# Nanobody substitutions against a TfoX/Sxy family protein

The surface covered by this nanobody, on a TfoX/Sxy family protein from Alphaproteobacteria, consists of short strands bordered by loops, including a stretch near the C-terminus. All structures and binding effects described here were computed and would need to be confirmed by experiment.

Target sequence: MMTSSQTAYADVLERYRELVADTAGEKVKGKASPNTSMNGNMFSFLDKTGTLCIRLSEEDRAAFAADFEAGPVVQYGAVMKEYVSVPLQVLADPDALGGWFARSLAHAQSLPAKATRKK

Starting nanobody: QVQLQESGGGLVQAGGSLRLSCAASGHTFSIYGMGWFRQAPGKEREFVGAIDSDGDETSYADSVKDRFTISRDNAKNTVYLEMNNLKPEDTAVYYCAAARGDIAQLFFRDNYDYWGQGTQVTVSS

The predicted pose of the binder on its target:
Amino acid sequence: MMTSSQTAYADVLERYRELVADTAGEKVKGKASPNTSMNGNMFSFLDKTGTLCIRLSEEDRAAFAADFEAGPVVQYGAVMKEYVSVPLQVLADPDALGGWFARSLAHAQSLPAKATRKK
Amino acid sequence: QVQLQESGGGLVQAGGSLRLSCAASGHTFSIYGMGWFRQAPGKEREFVGAIDSDGDETSYADSVKDRFTISRDNAKNTVYLEMNNLKPEDTAVYYCAAARGDIAQLFFRDNYDYWGQGTQVTVSS
């Protein structure tokens, strides 16, 4: 049986929560836009259609694009330049999915912590 | 509880400029990131730009980049949208909104807790 983007959103959300727990030990946050952050920097989210999008370094984005010909992630008419959408080919392969998600987490860990107020 | 009120909308000729203001009433304005959205008739409300709670980061939709500037004054509980080189395509009702989260979370209209009532901007050709 083939899992696809036609999977009910609730099922996709549960799988996303499992991925995050298994890979990062983190919890998915957000009321309407499920997402993950590290040190105040968002690095993944699930869009309204159930598409997983992940933040990657410039180097890893280039590697991702070379393998999957991914286009830009656009939300509400704005390009999210640091994000790629995860294609079905990757979603269907747990090892590949975990690998790219781990690269996304590592990138977020390398970013300066997001300050919520001045010191 | 936060209330938001936009002002500064109106009719302007193409190539002109407008500055929108969004005044917040209530406590804790400084913990909210602020976003500007717009909605043209028959279209979905679209992201224009956002500024994080301390003003350190901004983000803009590609269609307005280099023409629009967002700023905030936390002492006055106000966020601004300076719009330059306006085009007829910029005609819309403009909304300000407030949310918790980093700049990336401010892209998503569903993350916003508080919305203003909107101000009409009309750009004549």
């Amino acid at each position: 049986m083939m899992t696809s983007s036609q999977t009910a959103y609730a099922d996709v959300l549960e799988r996303y929560r499992e991925l995050v727990a298994d890979t990062a030990g983190e919890k998915v946050k957000g009321k309407a836009s499920p997402n993950t952050s590290m040190n105040g920097n968002m690095f993944s989210f699930l869009d309204k259609t159930g598409t997983l999008c992940i933040r990657l370094s410039e180097e890893d984005r280039a590697a991702f694009a070379a393998d999957f010909e991914a286009g830009p992630v656009v939300q509400y008419g704005a390009v999210m330049k640091e994000y790629v959408s995860v294609p079905l080919q990757v979603l269907a392969d747990p090892d590949a999915l975990g690998g790219w998600f781990a690269r996304s987490l590592a990138h977020a860990q390398s970013l300066p912590a997001k300050a919520t107020r001045k010191k | 509880q936060v209330q938001l009120q936009e002002s500064g909308g109106g009719l302007v000729q193409a190539g002109g400029s407008l500055r929108l203001s969004c005044a917040a009433s209530g406590h804790t304005f400084s913990i909210y990131g602020m976003g500007w959205f717009r909605q043209a008739p028959g279209k979905e409300r679209e992201f224009v730009g956002a500024i994080d709670s301390d003003g350190d980061e901004t983000s803009y939709a590609d269609s307005v980049k280099d023409r629009f500037t967002i700023s905030r004054d936390n002492a006055k509980n106000t966020v601004y949208l300076e719009m330059n080189n306006l085009k007829p395509e910029d005609t819309a009702v403009y909304y300000c909104a407030a949310a918790r989260g980093d700049i990336a979370q401010l892209f998503f209209r569903d993350n916003y807790d508080y919305w203003g009532q909107g101000t009409q901007v009309t750009v004549s050709s």

Numbering is sequential along each chain and follows no antibody scheme. The starting binder made contact mostly through CDR3, around target S33, M42, F45, Y76, M80 and K114. Each mutant was built from and compared with the template, meaning the best design up to that point.

## D52->E/R109->E

The double substitution D52->E/R109->E improved predicted binding and became the template. In CDR2, D52 had only grazed target K114, whereas the longer glutamate formed a salt bridge with it. In CDR3, R109 had brushed target Y76, and E109 made no lasting contact. The salt bridge is a plausible explanation, but neither substitution was tested alone.

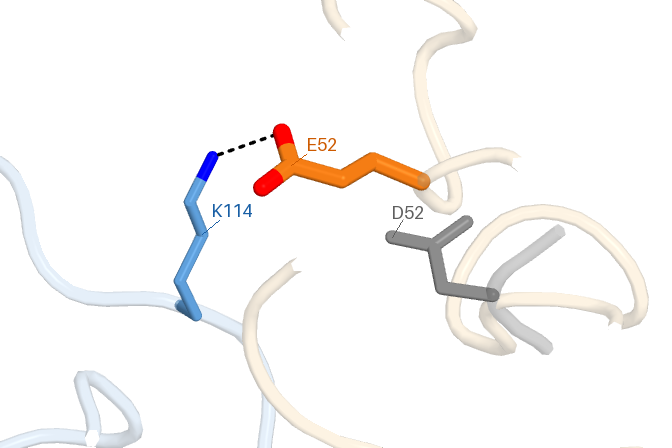
D52->E beside target K114, with the old side chain gray, the new one orange and the target blue. Only one of the repeated predictions is pictured each time, with dashes for its possible hydrogen bonds; only those that persist from model to model count as bonds in the text.

## D110->A

Predicted affinity fell with D110->A in CDR3, and the template was kept. The aspartate had hydrogen-bonded to the backbone of target K31, A32 and S33. Alanine's side chain cannot do this, and the mutant could not be placed on the target with confidence.

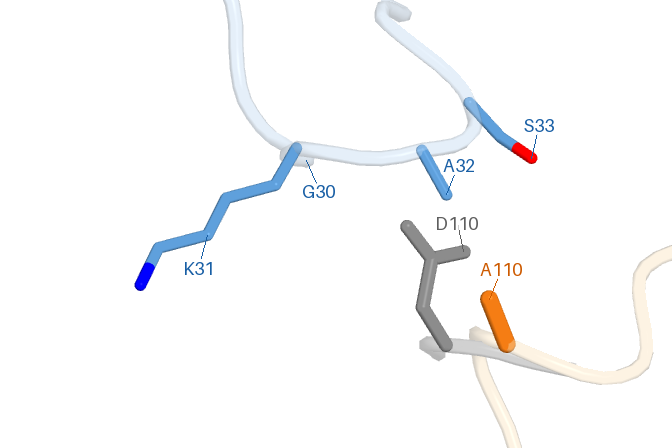
D110->A with target G30, K31, A32 and S33.

## Y114->Q

Y114->Q left predicted binding essentially unchanged and was not adopted. Neither side chain at this CDR3 position touched the target consistently, which probably explains the indifference.

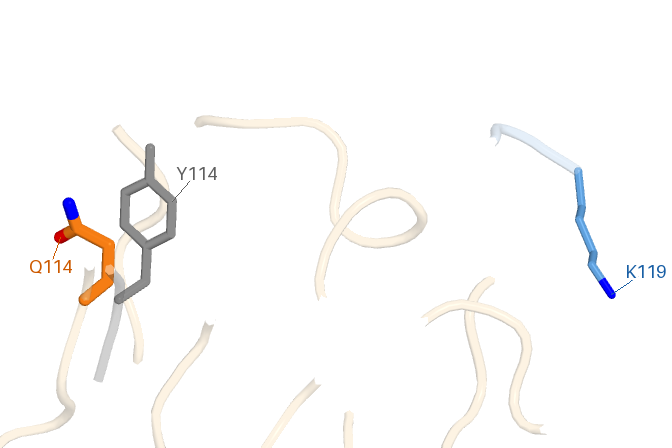
Binder Y114->Q with target K119.

## D110->Q

The modelled interface deteriorated with D110->Q, which was discarded. Glutamine lay against target G30 and S33 and still bonded to the S33 backbone, but the bonds to K31 and A32 disappeared, as did that from binder D102 to the target M42 backbone. A neutral amide seemed a poor replacement for the carboxylate.

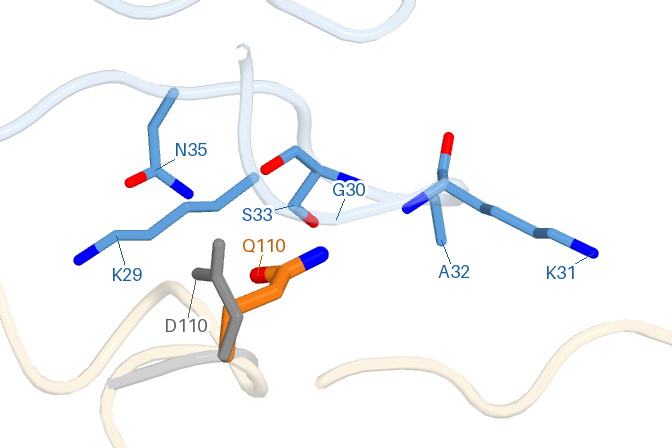
D110->Q with target K29 to S33 and N35, the old binder overlaid on the new pose.

## D110->G

D110->G also reduced predicted binding and was dropped. With no side chain to reach the backbone of target K31 to S33, the position lost steady contact altogether. Binder I31 and R100 also came away from target A115 and R117, respectively.

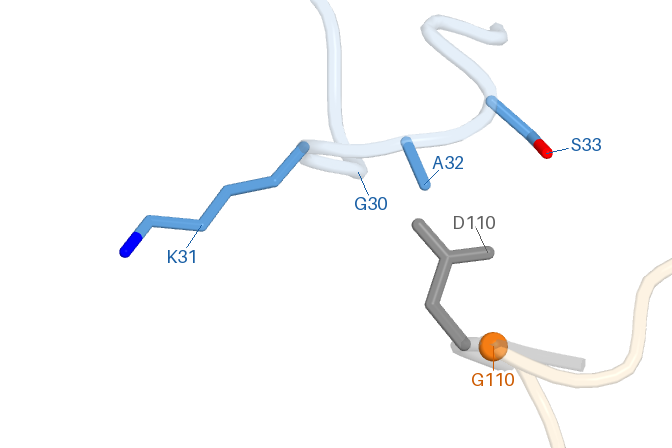
D110->G beside target G30 to S33.

## G101->V

With G101->V, predicted affinity fell sharply, so the template stood. This CDR3 glycine had sat lightly against target G40, K114 and A115, and the valine mutant yielded no reliable pose. There may have been no room for a branched side chain, or the loop may have needed glycine's backbone freedom.

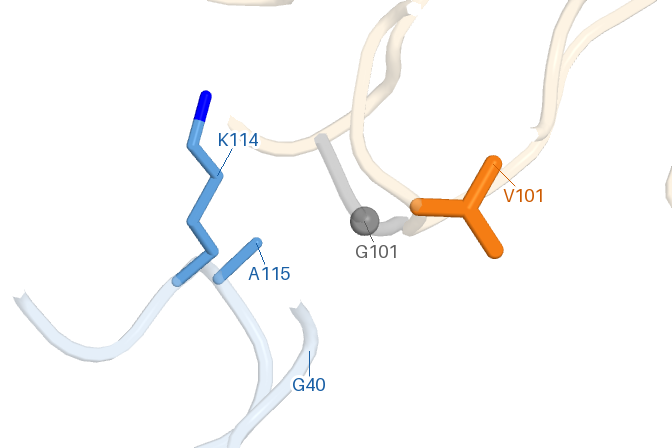
G101->V with target G40, K114 and A115.

## R100->E

Predicted affinity rose with R100->E, and this mutant became the template. The CDR3 arginine had bonded to the backbone of target T116, but had also held its positive charge near target R117. Glutamate still rested against both residues and bonded to the R117 backbone instead. Relief of charge repulsion probably helped. Binder N111 also gained a hydrogen bond to target N35.

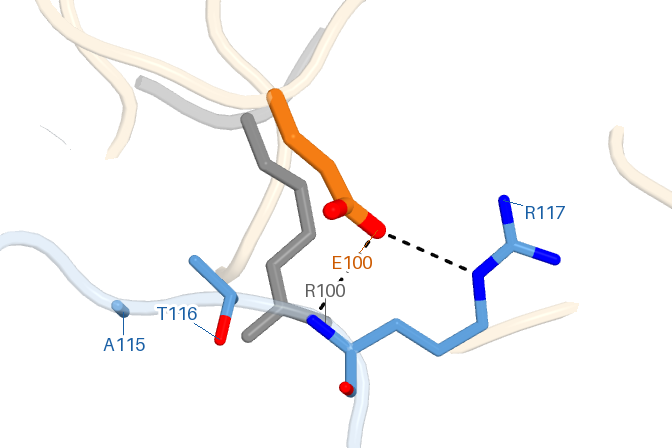
R100->E with target A115, T116 and R117.

## D110->E

D110->E made no appreciable difference to predicted binding, and aspartate was retained. In this template, D110 touched target A32 and bonded to its backbone. Glutamate bonded along the backbone of K31 to S33, although binder D62 and N111 lost hydrogen bonds to target Y76 and N35, respectively. Its tolerance suggested that the carboxylate mattered more than the exact length.

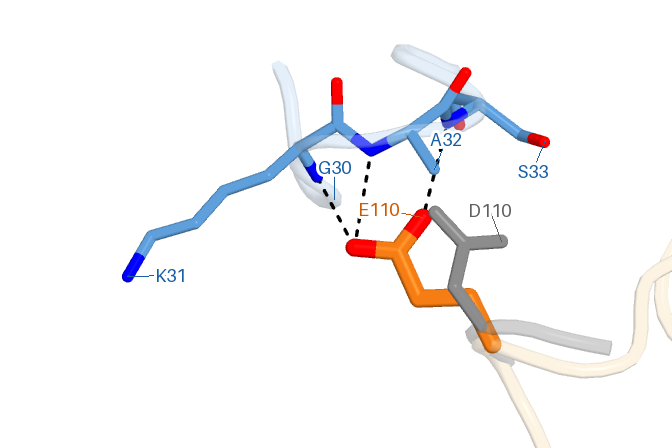
D110->E beside target G30 to S33.

## G101->T

G101->T greatly reduced predicted binding and was rejected. Glycine had made only faint contact with target G40, yet threonine, like valine, left the binding pose uncertain. Its hydroxyl brought no rescue, pointing to shape or backbone constraints more than polarity.

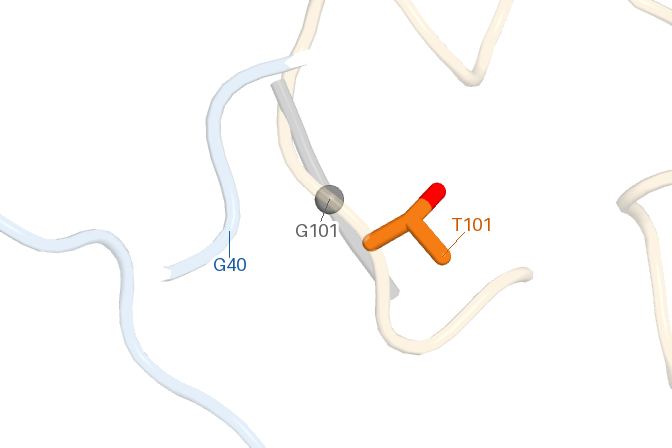
G101->T near target G40, the mutant overlaid on the template's pose.

## Q105->Y

The modelled interface improved with Q105->Y in CDR3, which was carried forward. Glutamine had touched target M42 and bonded to the G40 backbone. Tyrosine gave up that bond, but lay across target S37 and M42 and hydrogen-bonded to K29. A ring with a polar tip appeared to suit this mixed surface. Binder E100 also gained contact with target A115 and hydrogen bonds to T116.

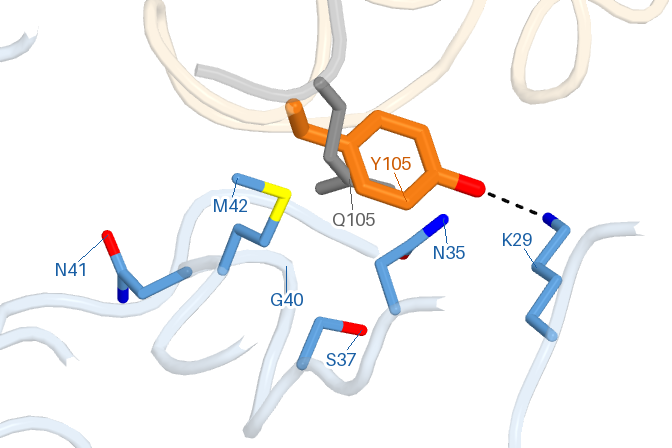
Q105->Y with target K29, N35, S37, G40, N41 and M42.

## F107->L

F107->L raised predicted affinity and joined the template. The CDR3 phenylalanine had covered target Q75, A78 and M80, while leucine touched only A78 and M80. The smaller side chain may have fitted this nonpolar patch more comfortably, though the contacts alone did not explain the gain.

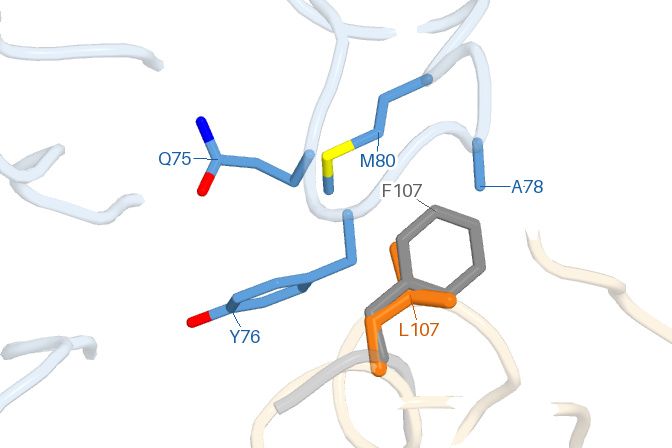
F107->L with target Q75, Y76, A78 and M80.

## F108->V

Predicted binding dropped steeply with F108->V, which was not kept. The CDR3 ring had nestled among target S33, M42, F45, Q75 and Y76, of which valine reached only Y76. Binder E100 and G101 also lost hydrogen bonds to target T116 and K114, respectively. Valine was probably too small to fill the site.

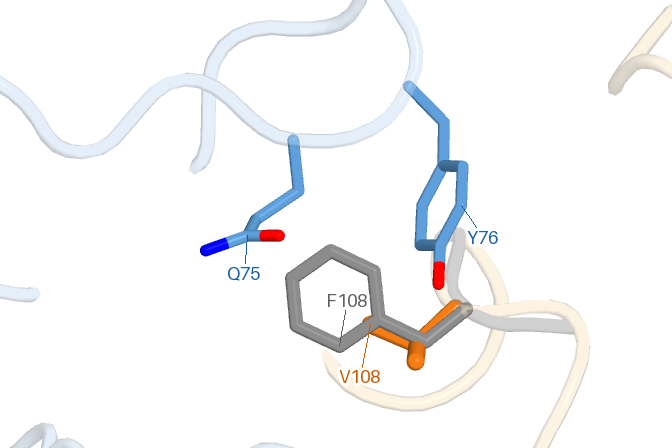
F108->V with target Q75 and Y76, the old binder overlaid on the new pose.

## G101->D/D110->M

The modelled interface deteriorated severely with G101->D/D110->M, and the template stayed. Glycine's backbone hydrogen bond with target K114 was lost, leaving aspartate only skimming K114 and R117. Methionine lost the bonds to target K31 to S33 and merely brushed N35. The binder shifted, and its E52 salt bridge to target K114 broke. Both positions had been sensitive alone, so the blame could not be assigned to one.

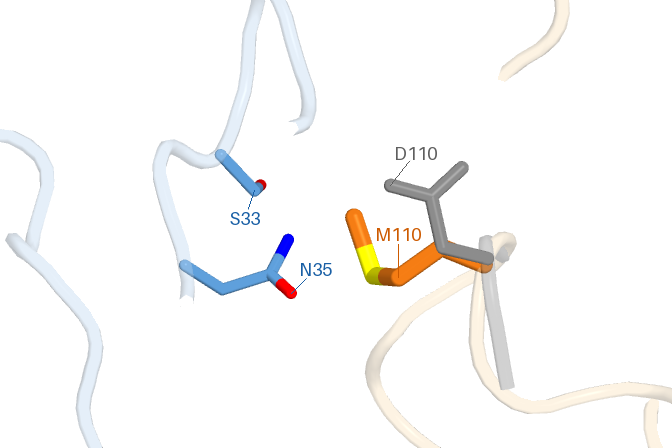
D110->M with target S33 and N35, the old binder overlaid on the new pose.

## F108->K

F108->K caused a large fall in predicted affinity and was discarded. No dependable pose emerged. Lysine put a flexible, charged chain in place of the ring that had met target M42, F45 and Y76, a likely mismatch for those largely nonpolar partners.

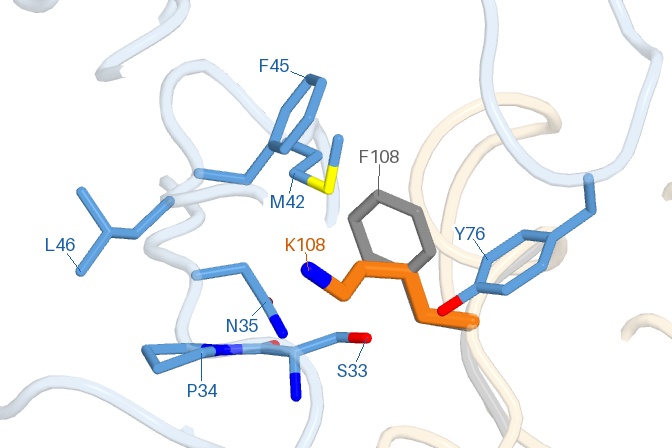
F108->K with target S33, P34, N35, M42, F45, L46 and Y76, the mutant overlaid on the template's pose.

## F108->W/D110->Q

Predicted binding was much reduced by F108->W/D110->Q, and neither substitution was kept. Tryptophan touched the same target residues as phenylalanine, while glutamine touched A32 without the backbone bonds of aspartate. The pose moved, and binder E100, G101 and Y105 lost hydrogen bonds. The larger ring may have added strain, but D110->Q had already been unfavorable and tryptophan was never tested alone.

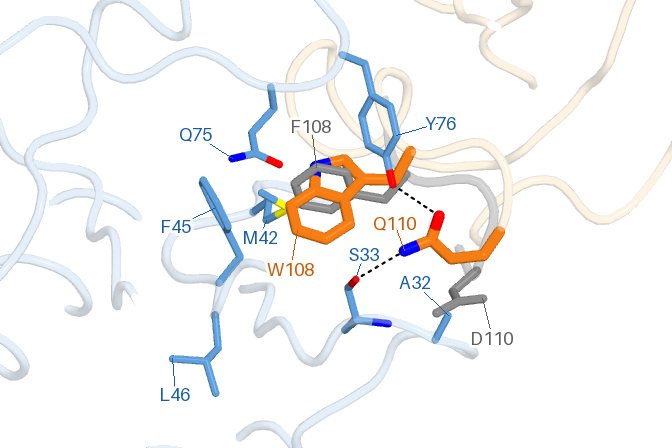
F108->W/D110->Q with target A32, S33, M42, F45, L46, Q75 and Y76.

## L107->I

Predicted affinity held about level with L107->I, so leucine remained. Isoleucine kept the contacts with target A78 and M80 and added Y76, while binder F47 lost touch with Y76 and binder D113 lost a salt bridge to target K29. Either aliphatic shape seemed acceptable.

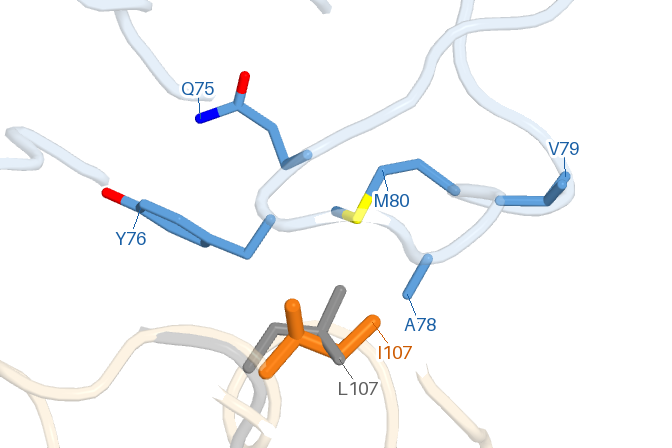
L107->I with target Q75, Y76, A78, V79 and M80.

## What this target wants

The best design carried D52->E/R100->E/Q105->Y/F107->L/R109->E. Its predicted binding was far better than at the start, and its interface was modelled with confidence.

Final nanobody: QVQLQESGGGLVQAGGSLRLSCAASGHTFSIYGMGWFRQAPGKEREFVGAIESDGDETSYADSVKDRFTISRDNAKNTVYLEMNNLKPEDTAVYYCAAAEGDIAYLLFEDNYDYWGQGTQVTVSS

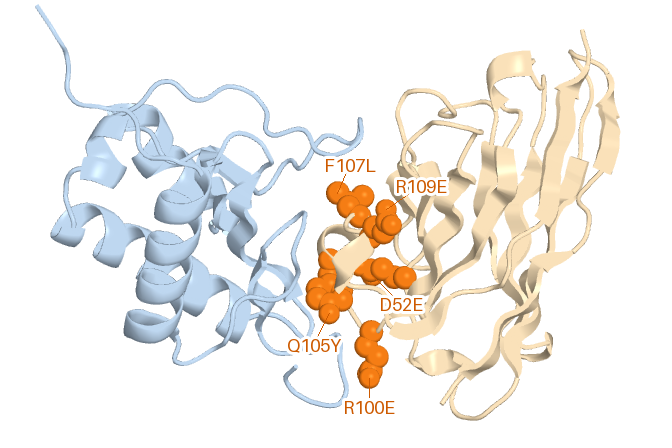
The final complex, with the target pale blue, the binder pale orange and the substituted side chains as orange spheres.

The predictions favored a nonpolar center in CDR3: phenylalanine at binder 108 against target M42, F45 and Y76, leucine or isoleucine at 107 over target A78 and M80, and tyrosine at 105 reaching from target M42 to K29.

Around that center, they favored aspartate or glutamate at binder 110 for the backbone of target K31 to S33, glycine at 101 beside the target K114 backbone, and glutamate at 100 near the basic C-terminal stretch. Binder E52 paired with target K114, though its benefit was never separated from that of E109. Binder D102 bonded to the target G40 and M42 backbones and formed a salt bridge with R55, but was never varied.

The models argued against branched side chains at binder 101, small or charged residues at 108, removal of the carboxylate at 110, and a positive charge facing target R117.